# A nanobody interface on a DUF1801 domain-containing protein

The surface this nanobody covers is mostly loops, bordered by short stretches of strand and helix. It combines a hydrophobic patch, an exposed tyrosine and charged side chains of both signs. The target is a DUF1801 domain-containing protein from a Parcubacteria group bacterium.

Target sequence: MTLGELIEFLEKRDPEKVVPLGFNYPHSYRGYYDQLAFEPAPKIKVSEMLVCTRESLGETYIGYKGGEFKMDKWTKVWLAYYGETGEEIGPTLLKYMVGEI

Starting nanobody (VHH) sequence: QVQLQESGGGLVQAGGSLRLSCVASGRISDDTIFVWFRQAPGKERKFVAAILDDFGIAAESVKGRFTISRDNAKNTVHLQMNSLKPEDTAVYYCHSYDVDTGEHYWGKGTQVTVSS

Backbone model:
Amino acid sequence: MTLGELIEFLEKRDPEKVVPLGFNYPHSYRGYYDQLAFEPAPKIKVSEMLVCTRESLGETYIGYKGGEFKMDKWTKVWLAYYGETGEEIGPTLLKYMVGEI
Amino acid sequence: QVQLQESGGGLVQAGGSLRLSCVASGRISDDTIFVWFRQAPGKERKFVAAILDDFGIAAESVKGRFTISRDNAKNTVHLQMNSLKPEDTAVYYCHSYDVDTGEHYWGKGTQVTVSS
């Protein structure tokens, strides 16, 4: 999904809900410099995930080969440690994280 | 200092099952995330599943077939692999991330080969 879609999804949830395995710590996604990754993060509130996603919006990163990339609402988002391939964030993964499936 | 040792790999026919184990030795914090990765020949290492405490997630490509679980009393993480396909053939790596120290640890891997 895109960064904009991720923010909208989280905005519809209880900001005080703590998820056992969520995400934080945005970085450029390995293999696609124009994409955004978040690291897995334990015991994190929905409000904290909202903060890190909103703060990433409009931020400029330097890509793997040195090009500048500005994150926007159309940027694809991933769950991955720095330098790892991880998993693209989608509706099914998010519903699982927030305990809806 | 943490050491990870995988076991349970082998040769299996398509549609079969395997159960991988990863035994962690050393000091493991309560907020350690365990992850299974796999790497097929000539391919990048890919995420398979992750677990913190009893809460696990899996990659979309293996969801419903693979289940990650943890036995906290024994510092052992399992990957139950069902309905195996030839495309699941890879070396499977156990990985741990200690949130408190920022340290990453890797096992040496275990080979899984799925024949058609």

All structures and binding outcomes here are a model's predictions, and none comes from an assay. Numbering is sequential along each chain and follows no antibody scheme. Each step applies one or more substitutions to the reference, the best design so far, and is judged against it.

## CDR2 and the neighbouring loops

Step 1 makes Ala50Gln in the binder's CDR2, which is predicted to be deleterious. Ala50 only grazes target Leu21, and a longer, polar side chain may fit poorly beside that leucine. The model cannot place the variant reliably, so its new contacts are unknown. The starting design remains the reference.

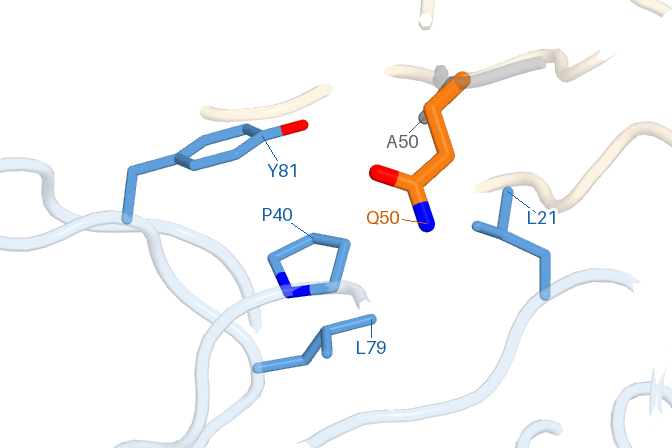
Ala50Gln is shown with the old side chain in gray, the new one in orange, and target Leu21, Pro40, Leu79 and Tyr81 in blue. Dashes in these pictures mark polar contacts in a single prediction; the text follows the consensus of the predictions, so the two can differ.

In step 2, Asp53Asn + Ile57Pro is inferior by the score and is dropped. Binder Asp53 forms a salt bridge with target Lys43, while Ile57 rests against target Leu21, Leu93 and Tyr96. Asparagine removes the charge, and proline shortens the side chain and constrains the backbone. Either could be responsible.

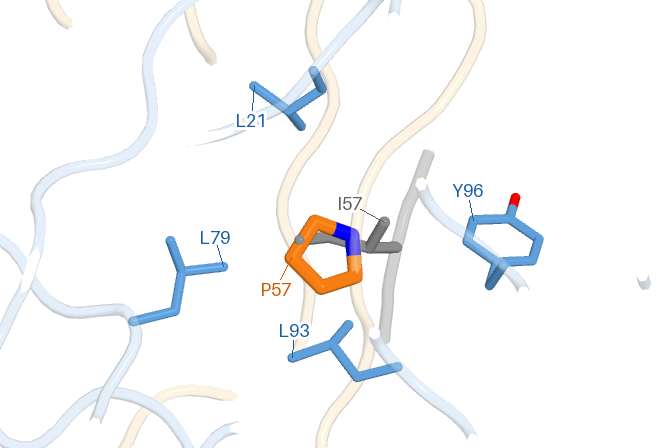
Ile57Pro, overlaid on the earlier design's pose, appears with target Leu21, Leu79, Leu93 and Tyr96.

With Phe55Leu + Val99Ile in step 3, the modelled interaction gets weaker, and neither is kept. The binder's Phe55 ring covers the hydrophobic patch at target Pro20, Leu21, Tyr96 and Met97, and Val99 in CDR3 touches target Pro42. Leucine may cover less of the patch, though this pair cannot separate the two effects.

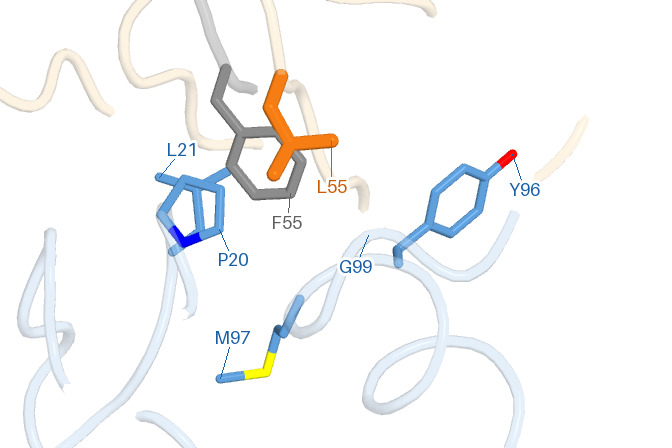
Phe55Leu is drawn beside target Pro20, Leu21, Tyr96 and Met97.

Step 4, Leu52His, is computed to be unfavorable and is set aside. Binder Leu52 lies against target Pro42. A proline ring offers a nonpolar surface, which plausibly suits leucine better than a polar imidazole.

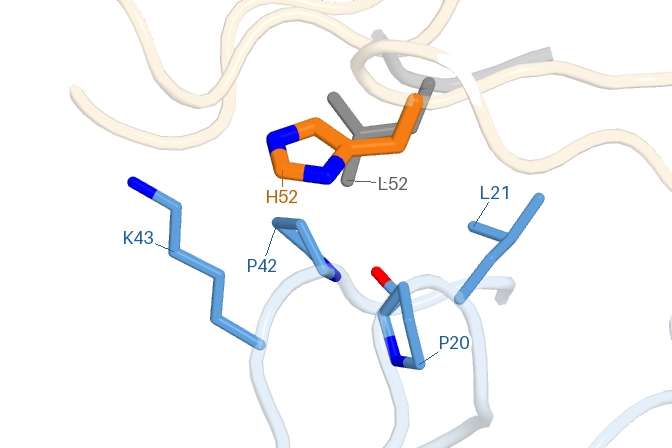
Leu52His is shown near target Pro20, Leu21, Pro42 and Lys43.

Phe55Leu + Gly56Ala, step 5, is expected to hurt, so the reference stands. Next to the Phe55 ring, binder Gly56 makes a backbone hydrogen bond to target Tyr96. Glycine allows backbone angles that alanine disfavors, so loop strain could add to the loss of the ring.

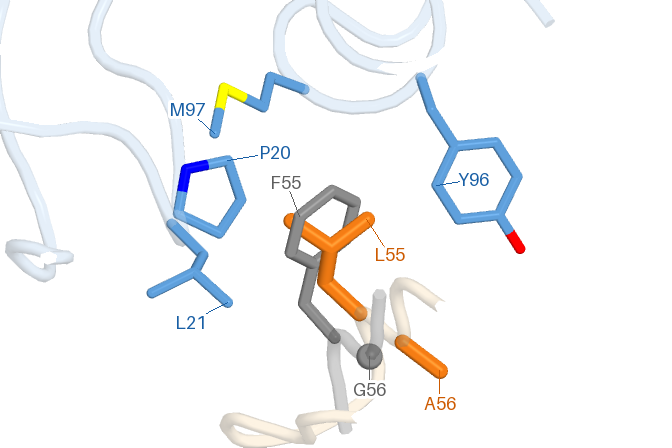
Phe55Leu + Gly56Ala appears with target Pro20, Leu21, Tyr96 and Met97.

Step 6 tries Asp53Asn + Phe55Trp, which is predicted to be deleterious and is not retained. The neutral amide cannot form a salt bridge with target Lys43, and tryptophan, although aromatic, may be too bulky for the place phenylalanine occupies. The variant's placement is too uncertain to tell which matters.

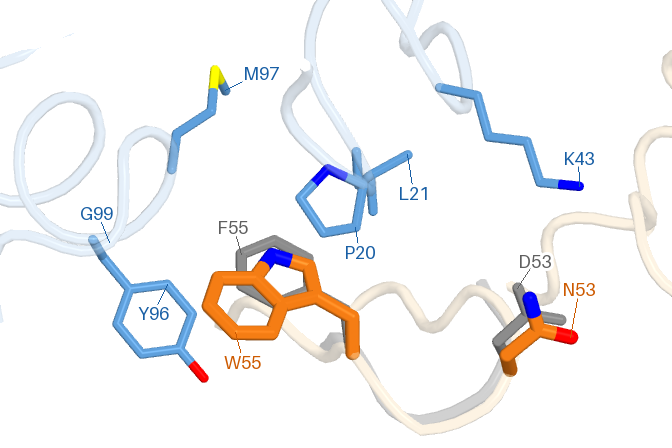
Asp53Asn + Phe55Trp is drawn with target Pro20, Leu21, Lys43, Tyr96 and Met97.

In step 7, Ile33Val + Gly56Thr weakens the modelled interaction and is discarded. Ile33 in CDR1 contacts target Leu21 and Pro40, and valine has one carbon fewer to reach them. Threonine puts a branched side chain where the binder's backbone bonds to target Tyr96, possibly distorting the loop.

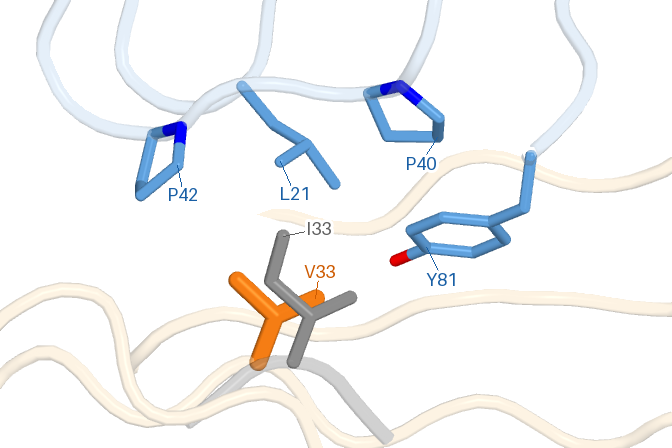
Ile33Val is shown among target Leu21, Pro40, Pro42 and Tyr81.

Step 8 makes Ile57Ala alone, and the variant is inferior by the score. A methyl group probably cannot fill the space that isoleucine occupies against target Leu21, Leu93 and Tyr96. The binder keeps Ile57.

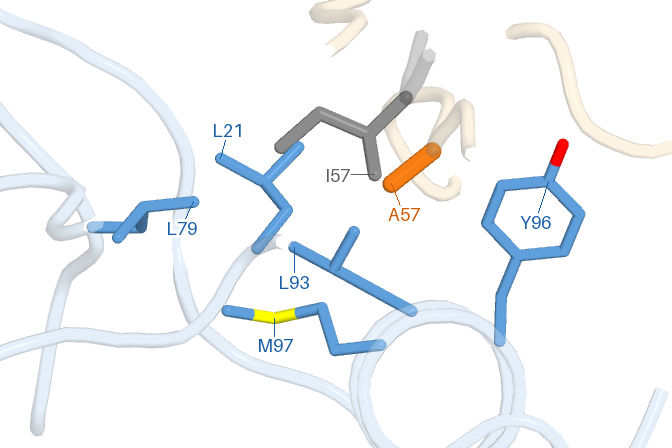
Ile57Ala appears beside target Leu21, Leu79, Leu93, Tyr96 and Met97.

Leu52Asp + Ile57Val, step 9, is computed to be strongly unfavorable and is rejected. Aspartate brings a charge to the nonpolar contact with target Pro42, where shedding water would be costly, while valine trims the side chain facing target Leu93 and Tyr96. Disturbing both hydrophobic contacts may explain the size of the loss.

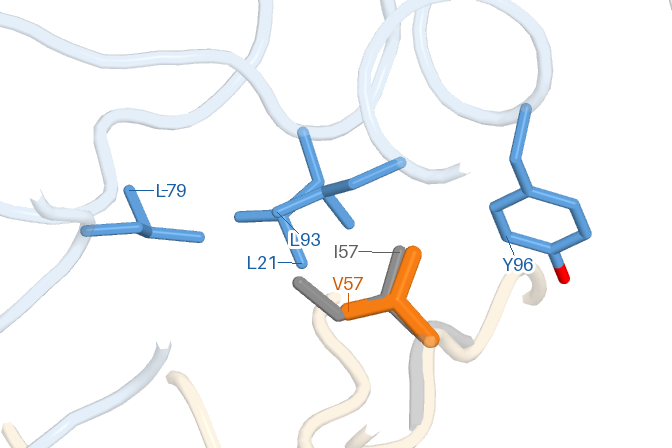
Ile57Val, superimposed on the earlier design's pose, is shown with target Leu21, Leu79, Leu93 and Tyr96.

## Contacts with target Lys43 and Tyr81

Step 10 tries Asp53Glu + Tyr97Phe, which is predicted to be beneficial and becomes the reference. Binder Glu53 keeps the salt bridge to target Lys43, and Phe97 in CDR3 lies against target Tyr81 as the tyrosine did. The partners are unchanged, so the contacts do not explain the gain. Either glutamate's longer reach or the loss of the hydroxyl could contribute.

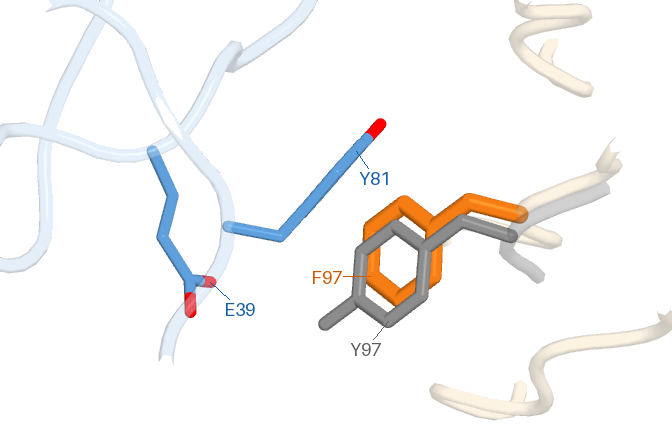
Tyr97Phe is drawn next to target Glu39 and Tyr81.

## The hydrophobic patch and its edges

With Leu52Phe + Phe55Met in step 11, the modelled interaction gets much weaker, and the pair is dropped. A large ring replaces the binder's leucine at target Pro42, and a flexible chain replaces its ring on the patch. Crowding at the first site and looser packing at the second are both plausible.

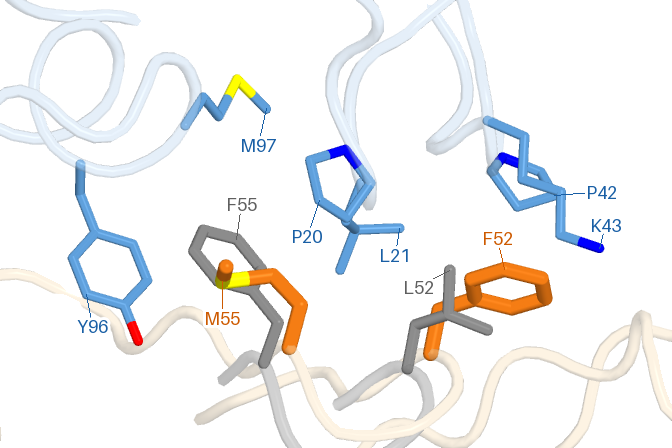
Leu52Phe + Phe55Met appears with target Pro20, Leu21, Pro42, Lys43, Tyr96 and Met97.

Step 12, Ile57Gln, is far inferior by the score and is not kept. In the current reference, binder Ile57 nestles against target Leu21, Leu93 and Met97. These nonpolar side chains would do little to replace the hydrogen bonds an amide makes with water, which may explain the penalty.

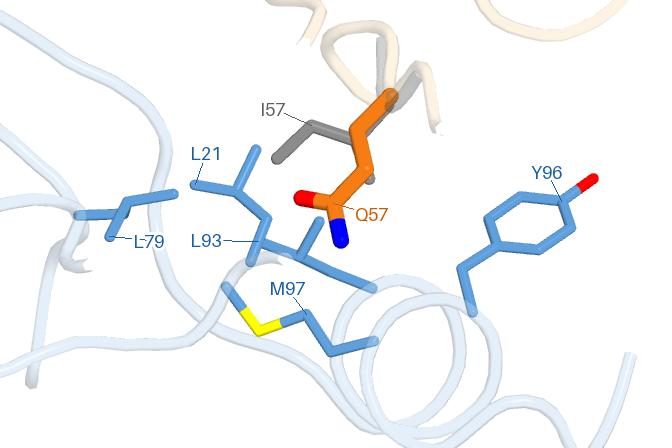
Ile57Gln, placed on the earlier design's pose, is drawn with target Leu21, Leu93, Tyr96 and Met97.

In step 13, Ile57Leu + Phe97Leu is expected to hurt considerably, leaving the reference as it is. Both positions stay hydrophobic, but binder residue 57 branches differently against the patch, and residue 97 loses the ring that meets target Tyr81. Shape seems to matter at one or both sites.

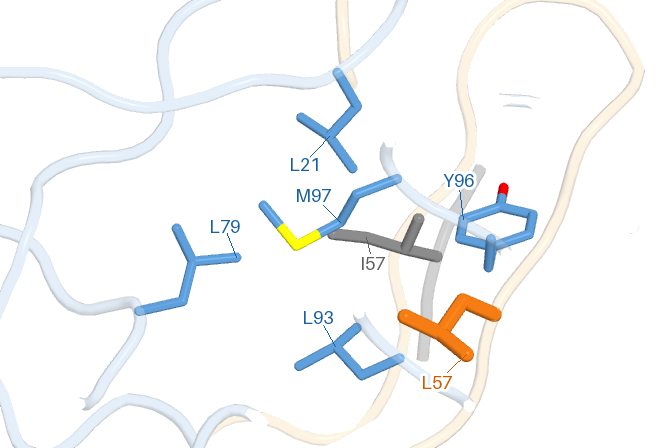
Ile57Leu is shown near target Leu21, Leu79, Leu93, Tyr96 and Met97.

Step 14 makes Phe55Ala, which is predicted to be strongly deleterious. Removing the ring likely leaves target Pro20, Leu21, Tyr96 and Met97 largely uncovered. This single substitution shows that the prediction depends on binder Phe55 itself, and it stays.

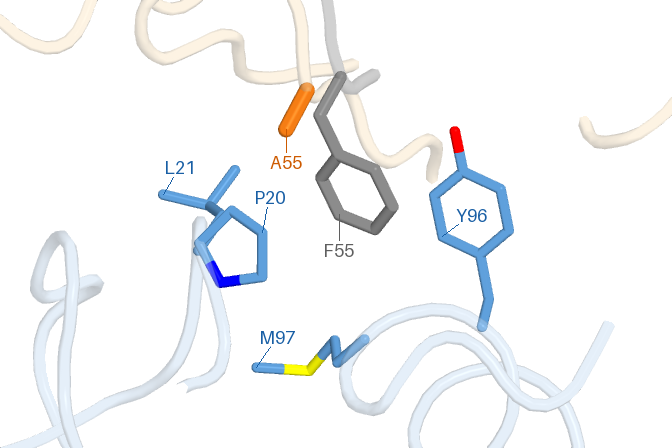
Phe55Ala is drawn against target Pro20, Leu21, Tyr96 and Met97.

Phe55Leu, tested alone in step 15, is computed to be highly unfavorable and is discarded. Leucine offers the same patch a sizeable nonpolar group, so hydrophobicity alone appears insufficient. The broad, flat face of phenylalanine probably matches this surface better.

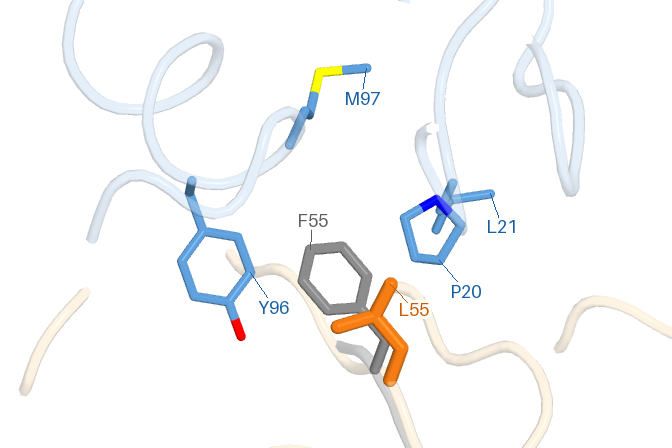
Phe55Leu appears alongside target Pro20, Leu21, Tyr96 and Met97.

In step 16, Asp31Ile + Phe55Met greatly weakens the modelled interaction, and neither is carried forward. Asp31 in CDR1 shares target Lys43 with binder Glu53, and isoleucine cannot maintain that salt bridge. Because the Phe55 ring goes too, the cost of losing the charge is unknown.

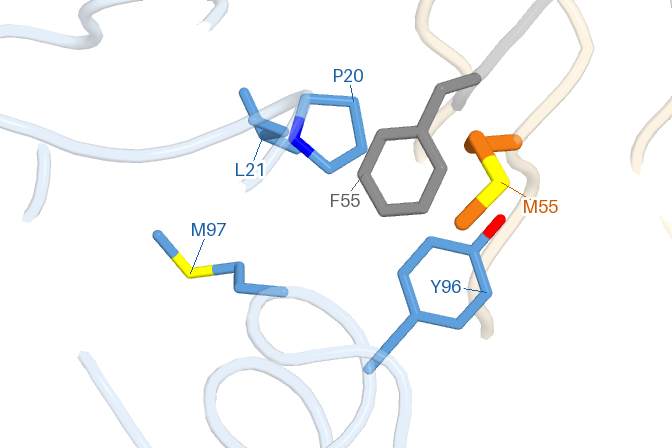
Phe55Met is shown with target Pro20, Leu21, Tyr96 and Met97.

## The surfaces facing CDR3 and CDR1

Step 17, Phe97Lys, is far superior by the score and becomes the reference. Like phenylalanine, binder Lys97 lies along target Tyr81, but it also forms a salt bridge with target Glu39. Lysine probably suits the site because its hydrocarbon stem preserves the packing while its charged tip reaches the acid.

Contacts also shift elsewhere and may contribute. Binder Asp31, Ile33 and Phe37 now touch target Pro42, Ala41 and Glu84, respectively. Binder Ile57, Lys63 and Val99 lose their respective contacts with target Leu21, Thr92 and Pro42.

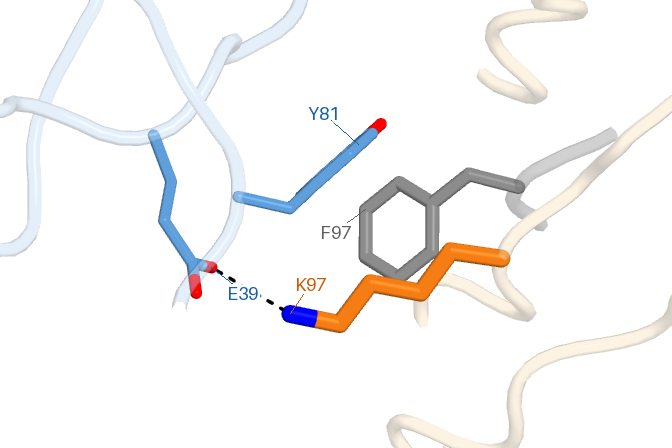
Phe97Lys is drawn beside target Glu39 and Tyr81.

His104Arg, step 18, is expected to help and joins the reference. Binder His104 contacts only target Tyr81. Arginine retains that contact, lies against target Glu84 in a salt bridge, and donates a hydrogen bond to the backbone of target Tyr82. Its length and positive charge seem well matched to this acidic loop. Binder Asp31 also gains packing against target Lys43.

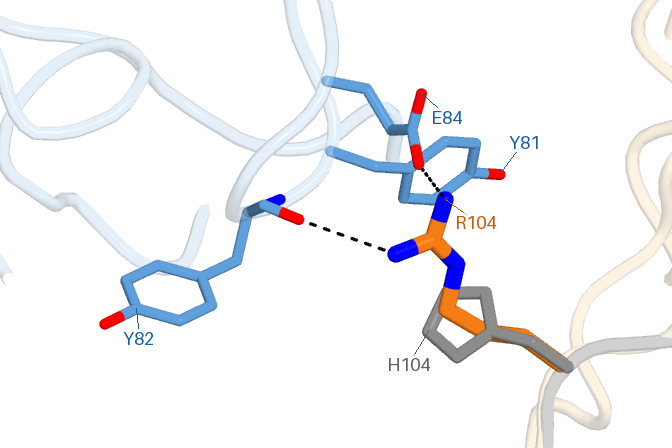
His104Arg appears with target Tyr81, Tyr82 and Glu84.

Step 19 makes Ile33Leu, which is computed to be strongly unfavorable and is not adopted. In the reference, binder Ile33 fits against target Leu21, Pro40, Ala41 and Pro42. Leucine has the same size but branches farther from the backbone, so the loss suggests a close requirement for shape. No dependable model of the bound variant is available to confirm this.

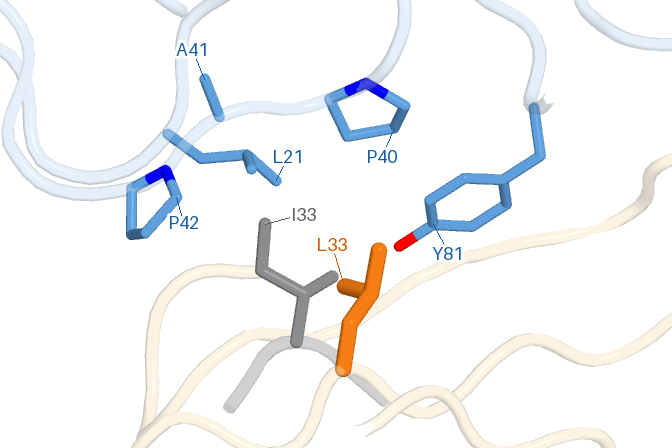
Ile33Leu is shown among target Leu21, Pro40, Ala41, Pro42 and Tyr81.

## The whole interface

The best design is the reference from step 18, carrying Asp53Glu + Tyr97Lys + His104Arg relative to the start, with position 97 passing through phenylalanine. It is far superior to the starting design by the score, and its interface is predicted with confidence.

Final sequence: QVQLQESGGGLVQAGGSLRLSCVASGRISDDTIFVWFRQAPGKERKFVAAILEDFGIAAESVKGRFTISRDNAKNTVHLQMNSLKPEDTAVYYCHSKDVDTGERYWGKGTQVTVSS

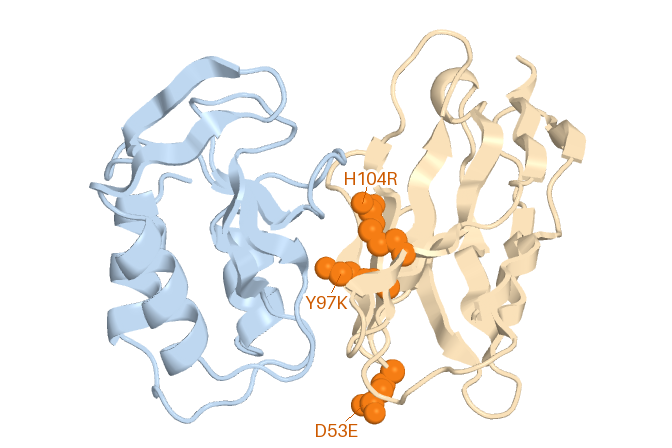
The final complex shows the target in pale blue and the binder in pale orange, with side chains that differ from the start as orange spheres.

In CDR3, the predictions favor long, positively charged side chains that lie against target Tyr81 and reach nearby acids: lysine at 97 for target Glu39, and arginine at 104 for target Glu84. Acidic residues at binder positions 31 and 53 pair with target Lys43, although neither position is tested alone.

On the hydrophobic side, the predictions favor keeping binder Ile33, Leu52, Phe55 and Ile57, with a small alanine at 50. Gly56 supplies a backbone hydrogen bond and is replaced only in pairs, so its own importance is less certain. Binder framework residues Phe37, Glu44, Arg45, Phe47, Glu60 and Trp106 meet target Arg30 and the loop from Glu84 to Glu87, but remain untested.

The changes to avoid, by these predictions, are polar side chains at binder positions 50, 52 and 57, truncation at 55 or 57, and even the conservative swap to leucine at 33 or 55. This target is predicted to prefer closely fitted nonpolar side chains around its Leu21, flanked by charges that complement its own.